Comparing variants of a minibinder against bacterial nucleoside diphosphate kinase

The target is a bacterial nucleoside diphosphate kinase, an enzyme that transfers phosphate between nucleotides.

Target sequence: MEQTLVLIKPDAVQRGLVGKIISRFEEKGLKITALKMEQISQERAEAHYREHRGKAFYQDLIEFITSGPLVAMILQGPGAIETVRRLMGDTAGTTPGTIRGDWAEGLTRNLVHGSDSPESAAREIEIFFG

Starting design, a helical minibinder of 78 residues: MSENSYYFNRFLKIFYRLHRKAYLEVIASGNGANKKAILRLLKKLLKEELASSPDGEKYLKFVNVNDEKDIDIFIKAF

Backbone model:
């Protein structure tokens, strides 16, 4: 059954949105098969953002994702990757009823991450839970 | 806060505002959420905004505003 990695990022944790975000995924029938809260290491952050190494904003990404506790989860279900990404909403936060549309109140941080492909899901699951 | 982080955070706010504007304007034009149209308009808006900004030069290092592919890569990093 398809699995995906989800992060509830430090900005969402700080705003007290963890339970609200998890509820959205469970309401769609996704099963949580792993869940932990941690402030991740620089090494893990660098592995996650490897494709952005060399960008002027790379260190800011690392600093952001390591700035406080995040929640990492493995979600499972038919079409889990697409389902999670649909629930997240567009990065502009324009779609009501999505996580970003409902709570990304013009903030520069976007609350959640979900794997964008089966290949990325496998890699990201290994980075966070392997 | 480092100088780079200061300008990055300010650029993120500008980028988010213009991305929302592009998204909503394309939808209002009856084309739905057409990704290519959104990126094309966002590129135009970014070029105009940074050209008129006192700190525009400081922001240009974060994204190539002449390249829709680089703008899309920036979006996907978040």
């Amino acid at each position: 059954m398809e699995q995906t990695l989800v992060l509830i990022k430090p900005d969402a944790v700080q705003r007290g949105l963890v339970g609200k975000i998890i509820s959205r995924f469970e309401e769609k029938g996704l099963k949580i098969t792993a869940l932990k809260m941690e402030q991740i290491s620089q090494e893990r952050a660098e592995a996650h953002y490897r494709e952005h190494r060399g960008k002027a904003f790379y260190q800011d990404l690392i600093e952001f994702i390591t700035s406080g506790p995040l929640v990492a989860m493995i979600l499972q279900g038919p079409g889990a990757i697409e389902t999670v990404r649909r629930l997240m909403g567009d990065t502009a936060g324009t779609t009501p009823g999505t996580i970003r549309g409902d709570w990304a109140e013009g903030l520069t941080r976007n609350l959640v991450h979900g794997s964008d492909s089966p290949e990325s899901a496998a890699r990201e699951i290994e980075i966070f839970f392997g | 806060m480092s100088e780079n982080s200061y300008y990055f955070n300010r650029f993120l706010k500008i980028f988010y505002r213009l991305h929302r504007k592009a998204y909503l304007e394309v939808i209002a034009s009856g084309n739905g959420a057409n990704k290519k149209a959104i990126l094309r308009l966002l590129k135009k808006l970014l070029k105009e905004e940074l050209a008129s900004s006192p700190d525009g030069e400081k922001y240009l290092k974060f994204v190539n505003v002449n390249d829709e592919k680089d703008i899309d890569i920036f979006i996907k990093a978040f």

One side of the target's site is partly helical and includes A56, F57, D60 and L61. The other consists mainly of the loop stretches D90 to T95 and A104 to N110. Every structure and binding outcome here is computed rather than measured. Each trial mutates the current lead, the best binder so far, and a mutation is carried forward only when the variant outranks it.

Trial 1 changes K to Q at position 61, in the binder's third helix, where the lysine rests against target A56. The variant is predicted to bind far worse. Glutamine only grazes A56, while binder N4 loses its hydrogen bond to that residue's backbone and binder F62 loses contact with target F57. The long lysine side chain may help seat this whole edge.

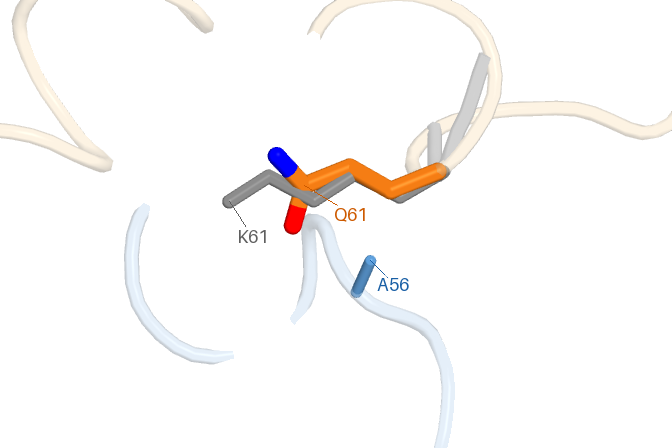
K to Q at binder position 61 beside target A56, with the old side chain gray, the new one orange and target residues blue. In every panel, a dashed line is a polar contact in that particular model; the text goes by what most predictions agree on, which may be fewer bonds.

Trial 2 combines F to I at position 8 with Y to A at position 23, both in the first helix. F8 lies against target F57 and D60, and Y23 against target D90, A92 and T94. By the model, this design is far less likely to bind, and it has no reliable placement on the target. Removing a ring from each end of the helix probably costs too much packing, though the effects cannot be separated.

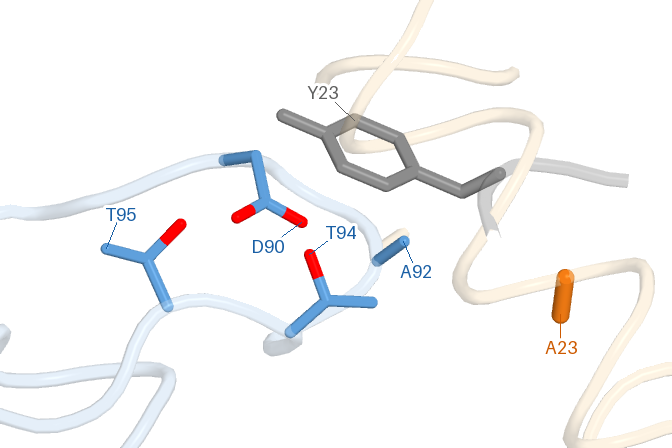
Y to A at position 23, overlaid on the earlier design's pose, with target D90, A92, T94 and T95.

Trial 3 changes only F to D at position 8, replacing the ring that meets target F57 and D60. Predicted binding is far worse, with no dependable bound structure. Aspartate likely both forfeits the aromatic packing and repels the negatively charged D60.

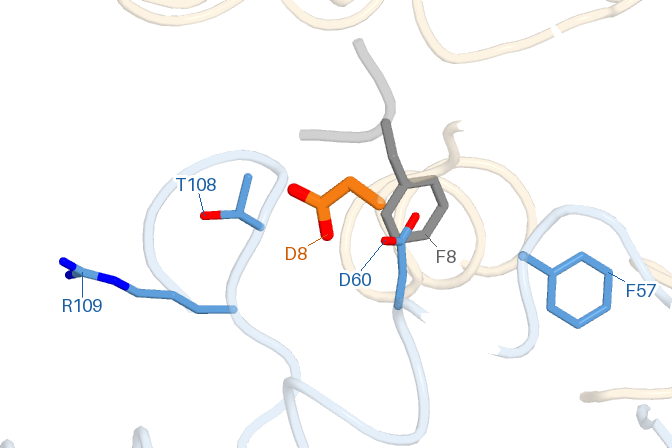
F to D at position 8, with target F57, D60, T108 and R109.

Trial 4 pairs Y to R at position 16 with F to R at position 74. Y16, in the first helix, touches target A92 and G106 and hydrogen bonds to the A92 backbone. F74, in the fourth, touches target F57. The pair is predicted to bind far worse, and its position on the target is uncertain. Flexible, charged arginines may be poor substitutes for packed rings, but either could be responsible.

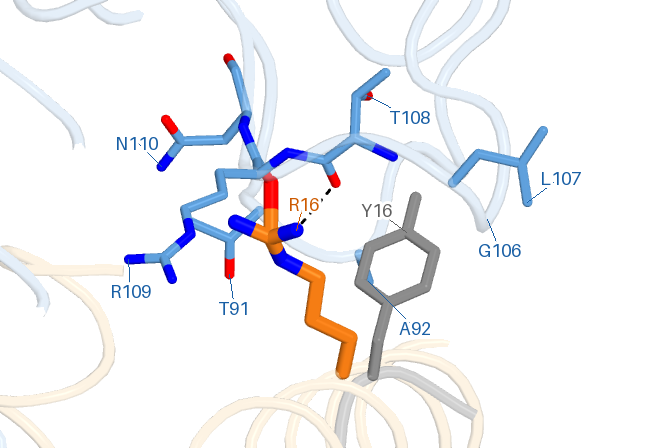
Y to R at position 16, with target T91, A92 and G106 to N110.

Trial 5 changes K to D at position 13, a first-helix residue with no consistent target contact. Predicted binding is about the same, so the lysine stays. Aspartate also finds no lasting partner, which probably explains why the charge reversal is tolerated, although binder F78 loses a backbone hydrogen bond to target R100.

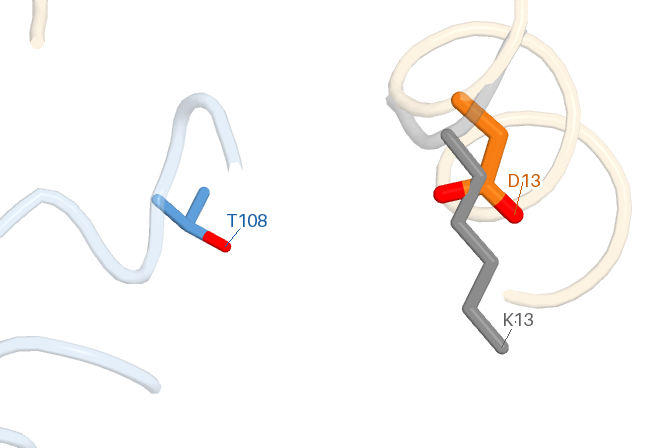
K to D at position 13, with target T108.

Trial 6 makes N to Y at position 4 and K to V at position 61. N4, early in the first helix, hydrogen bonds to target D60 and the backbone of A56, the residue that K61 also touches. The model finds the variant far less likely to bind and cannot place it reliably. Tyrosine may be too bulky to reproduce asparagine's bonds, though trial 1 suggests that losing the lysine could be enough.

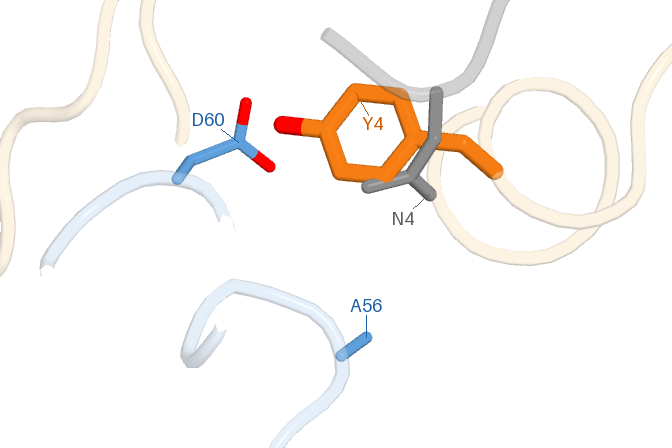
N to Y at position 4, overlaid on the earlier design's pose, with target A56 and D60.

Trial 7 combines N to L at position 9 with A to F at position 77. N9 just brushes target T108, while A77, in the fourth helix, sits against target H52 and F57. The design is predicted to bind far worse. No trustworthy complex emerges, perhaps because phenylalanine crowds a space that fits alanine, although the leucine may contribute.

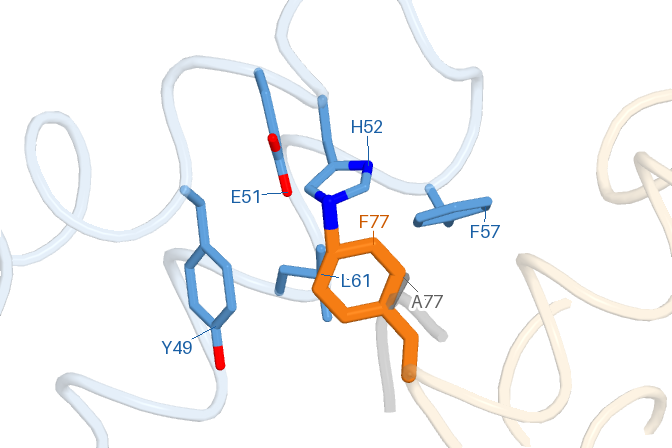
A to F at position 77, with target Y49, E51, H52, F57 and L61.

Trial 8 changes I to K at position 75, where the fourth helix leans on target T91. This variant is predicted to bind worse. Lysine hardly reaches T91, and binder Y16 and R20 lose their packing against target A92, although new contacts form with target T108 and R109. A branched, nonpolar side chain seems better at holding the binder against this loop.

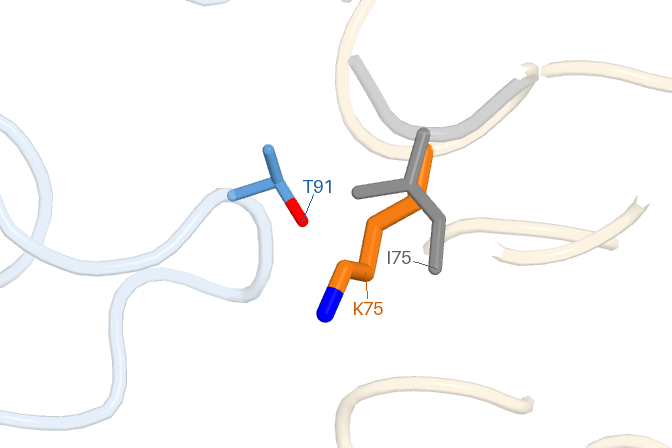
I to K at position 75, with target T91.

Trial 9 makes L to A at position 12 and Y to T at position 16, a turn apart on the first helix. L12 touches target T108, while Y16 contacts target G106 and A92, bonding to the latter's backbone. The variant is predicted to bind better and becomes the current lead, carrying both mutations. A12 skims target L107 and T108, and T16 keeps the G106 contact while hydrogen bonding to the L107 backbone. Binder F8 now reaches target T108, and binder F78 reaches target F57. Less bulk may let the helix settle closer, but neither mutation can take the credit alone.

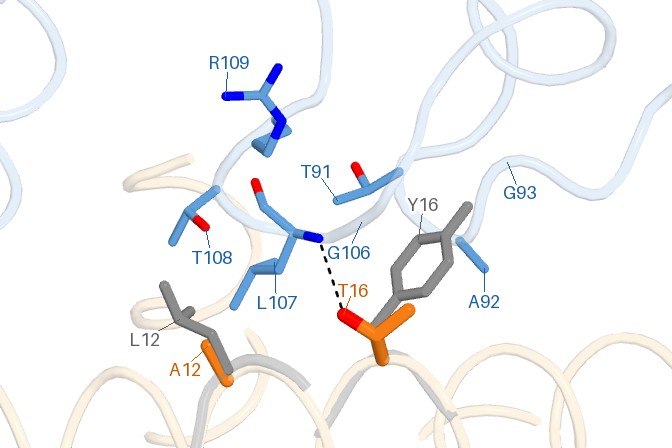
L to A at position 12 and Y to T at position 16, with target T91 to G93 and G106 to R109.

Trial 10 changes R to T at position 20 in the first helix. The arginine lies along target A92 and T94 and hydrogen bonds to the A92 backbone. By the model, binding becomes far less likely. Threonine keeps that bond and the T94 contact but loses the packing against A92, and binder T16 and Y23 lose packing too. The hydrogen bond alone seems insufficient without a long side chain.

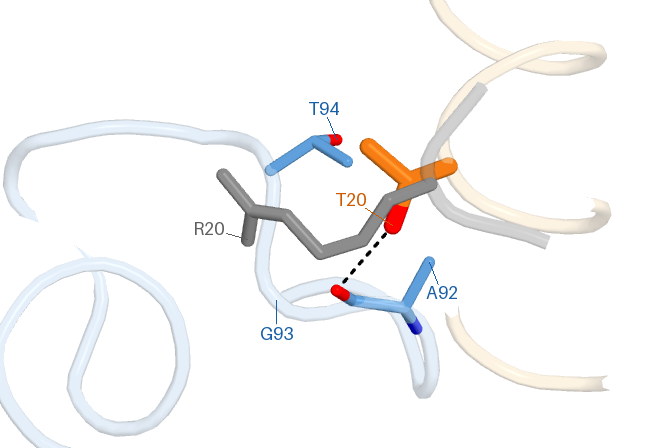
R to T at position 20, with target A92, G93 and T94.

Trial 11 makes A to Y at position 77 and F to Y at position 78. A77 touches target H52 and F57. F78, the binder's terminal residue, contacts target F57, L61, L107 and T108, and its backbone hydrogen bonds to target K9 and N110. The design is predicted to bind worse. Y78 retains the packing but loses the N110 bond, while Y77 meets target R85 and D116 instead of alanine's partners. As in trial 7, a ring may not fit the original space at 77, though that mutation is not isolated.

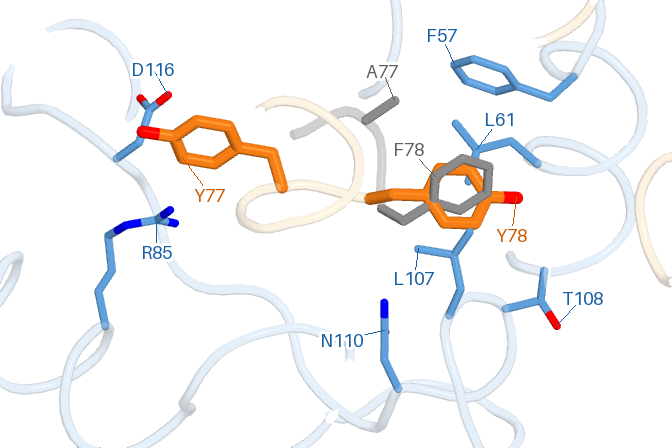
A to Y at position 77 and F to Y at position 78, with target F57, L61, R85, L107, T108, N110 and D116.

Trial 12 changes Y to R at position 23, where the ring covers target D90, A92 and T94. The variant is more likely to bind, by the model, and becomes the current lead. Arginine still lies against D90 and T94, adding a salt bridge to the first and a hydrogen bond to the second. Binder F78 also regains its bond to target R100. Giving the acidic D90 a positive partner is the likely benefit.

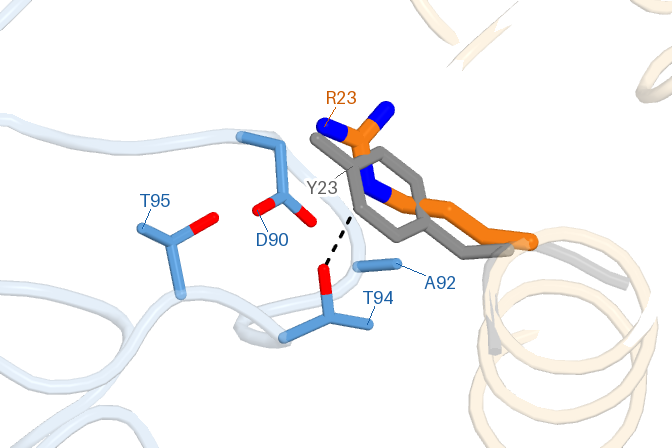
Y to R at position 23, with target D90, A92, T94 and T95.

Trial 13 changes F to S at position 62, a third-helix residue nestled against target A56 and F57. Predicted binding is far worse, and the bound arrangement is uncertain. Small, polar serine probably leaves this nonpolar patch uncovered.

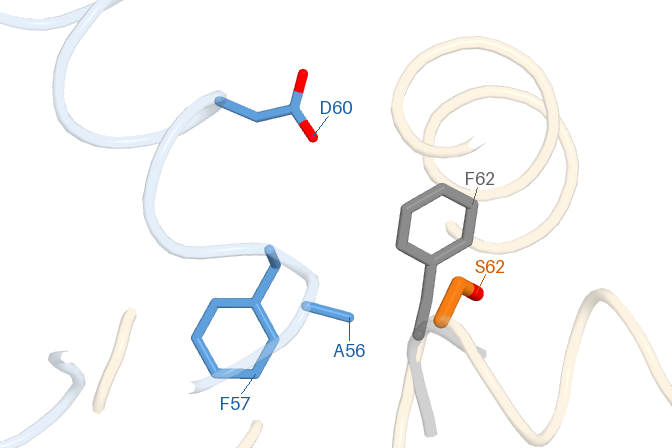
F to S at position 62, with target A56, F57 and D60.

Trial 14 changes F to S at position 78. The ring touches target F57, L61, L107 and T108, and the backbone bonds to target K9, R100 and N110. The variant is predicted to bind about as well, and the current lead stands. Serine retains only the L107 contact. Binder R20 gains a bond to the backbone of target A104, but other bonds disappear, so the contacts do not explain this tolerance.

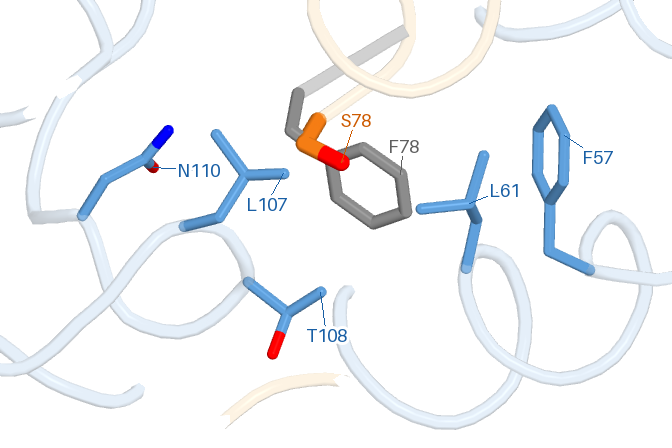
F to S at position 78, with target F57, L61, L107, T108 and N110.

Trial 15 combines F to R at position 8 with F to V at position 78. F8 now touches target F57, D60 and T108, and F78 has the contacts just described. The model finds this design far less likely to bind and gives it no dependable placement. Since position 78 tolerates serine, losing the ring at 8 is the likelier cause.

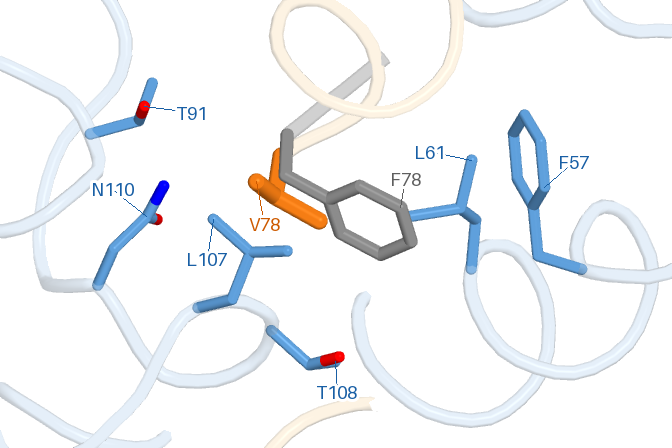
F to V at position 78, with target F57, L61, T91, L107, T108 and N110.

Trial 16 changes R to K at position 23, where arginine forms a salt bridge with target D90, hydrogen bonds to T94 and rests on both. The variant is predicted to bind worse. Lysine keeps the salt bridge and bonds to target T94 and T95, but no longer packs against D90. Arginine's broad, flat tip may supply a fit that charge alone cannot.

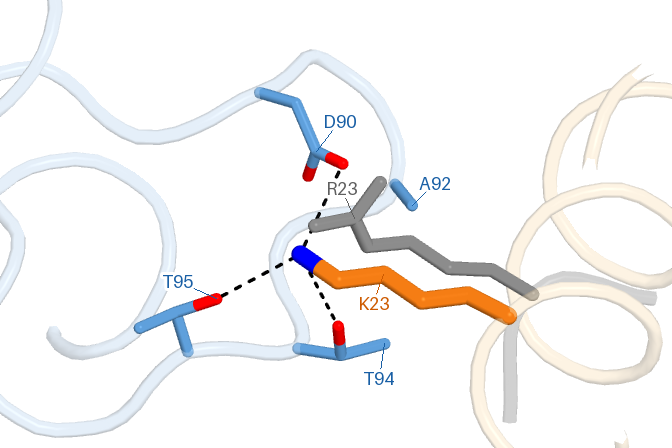
R to K at position 23, with target D90, A92, T94 and T95.

Trial 17 changes T to Y at position 16, restoring the starting residue. The threonine touches target G106 and bonds to the L107 backbone. This design is predicted to bind better and becomes the current lead. Tyrosine gives up that bond but spreads across target A92, E105, G106 and L107, and the wider coverage probably outweighs the loss. This suggests that alanine at 12 drove the gain in trial 9, although position 23 has also changed since then.

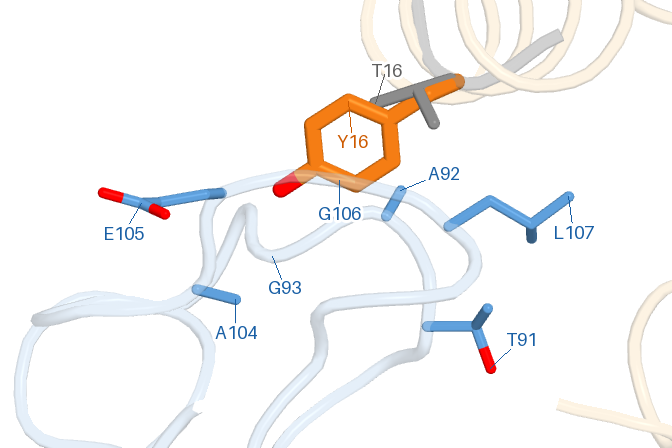
T to Y at position 16, with target T91 to G93 and A104 to L107.

Trial 18 makes R to K at position 20 and L to R at position 24. Both original residues lean on target T94 from the first helix, and R20 also contacts A92 and bonds to the A92 and G93 backbones. Predicted binding is essentially unchanged, so neither mutation is kept. K20 preserves both bonds and the T94 contact, while R24 only grazes T94. Lysine seems long enough to stand in for arginine, even without packing against A92.

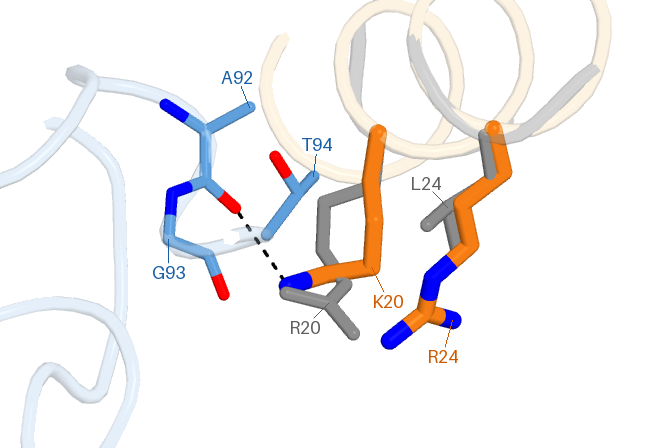
R to K at position 20 and L to R at position 24, with target A92, G93 and T94.

The best design overall comes from trial 17. It differs from the start by L to A at position 12 and Y to R at position 23, has a confidently modelled interface, and is predicted to bind far better than the start.

Final sequence: MSENSYYFNRFAKIFYRLHRKARLEVIASGNGANKKAILRLLKKLLKEELASSPDGEKYLKFVNVNDEKDIDIFIKAF

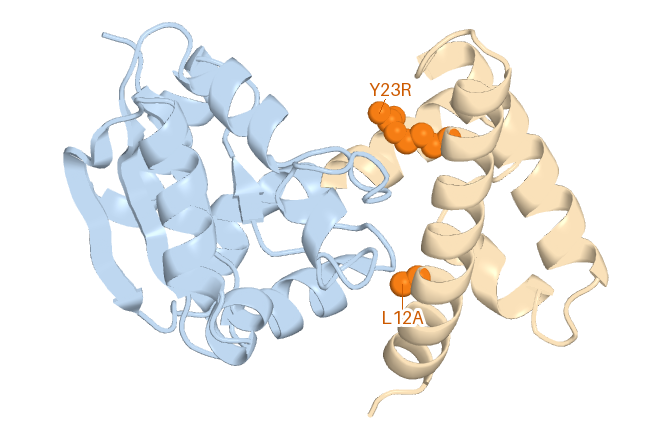
The final complex, with the target pale blue, the binder pale orange and side chains that differ from the start as orange spheres.

Around target A56, F57 and D60, the predictions favor aromatic rings at binder positions 8 and 62, supported by lysine at 61. They also lean toward keeping the hydrogen-bonding N4, the aromatic F74 and the small A77, though that evidence comes only from paired mutations. Along the target's loops, they favor a small residue at 12 beside tyrosine at 16, a long, positive hydrogen-bond donor at 20, arginine at 23 facing target D90, and a nonpolar side chain at 75. Position 13 appears tolerant, and 78 accepts serine despite the ring's extensive contacts. By the model, the changes to avoid are charged or small polar residues in place of the rings at 8 and 62, glutamine at 61, a short side chain at 20, lysine at 75 and probably bulk at 77.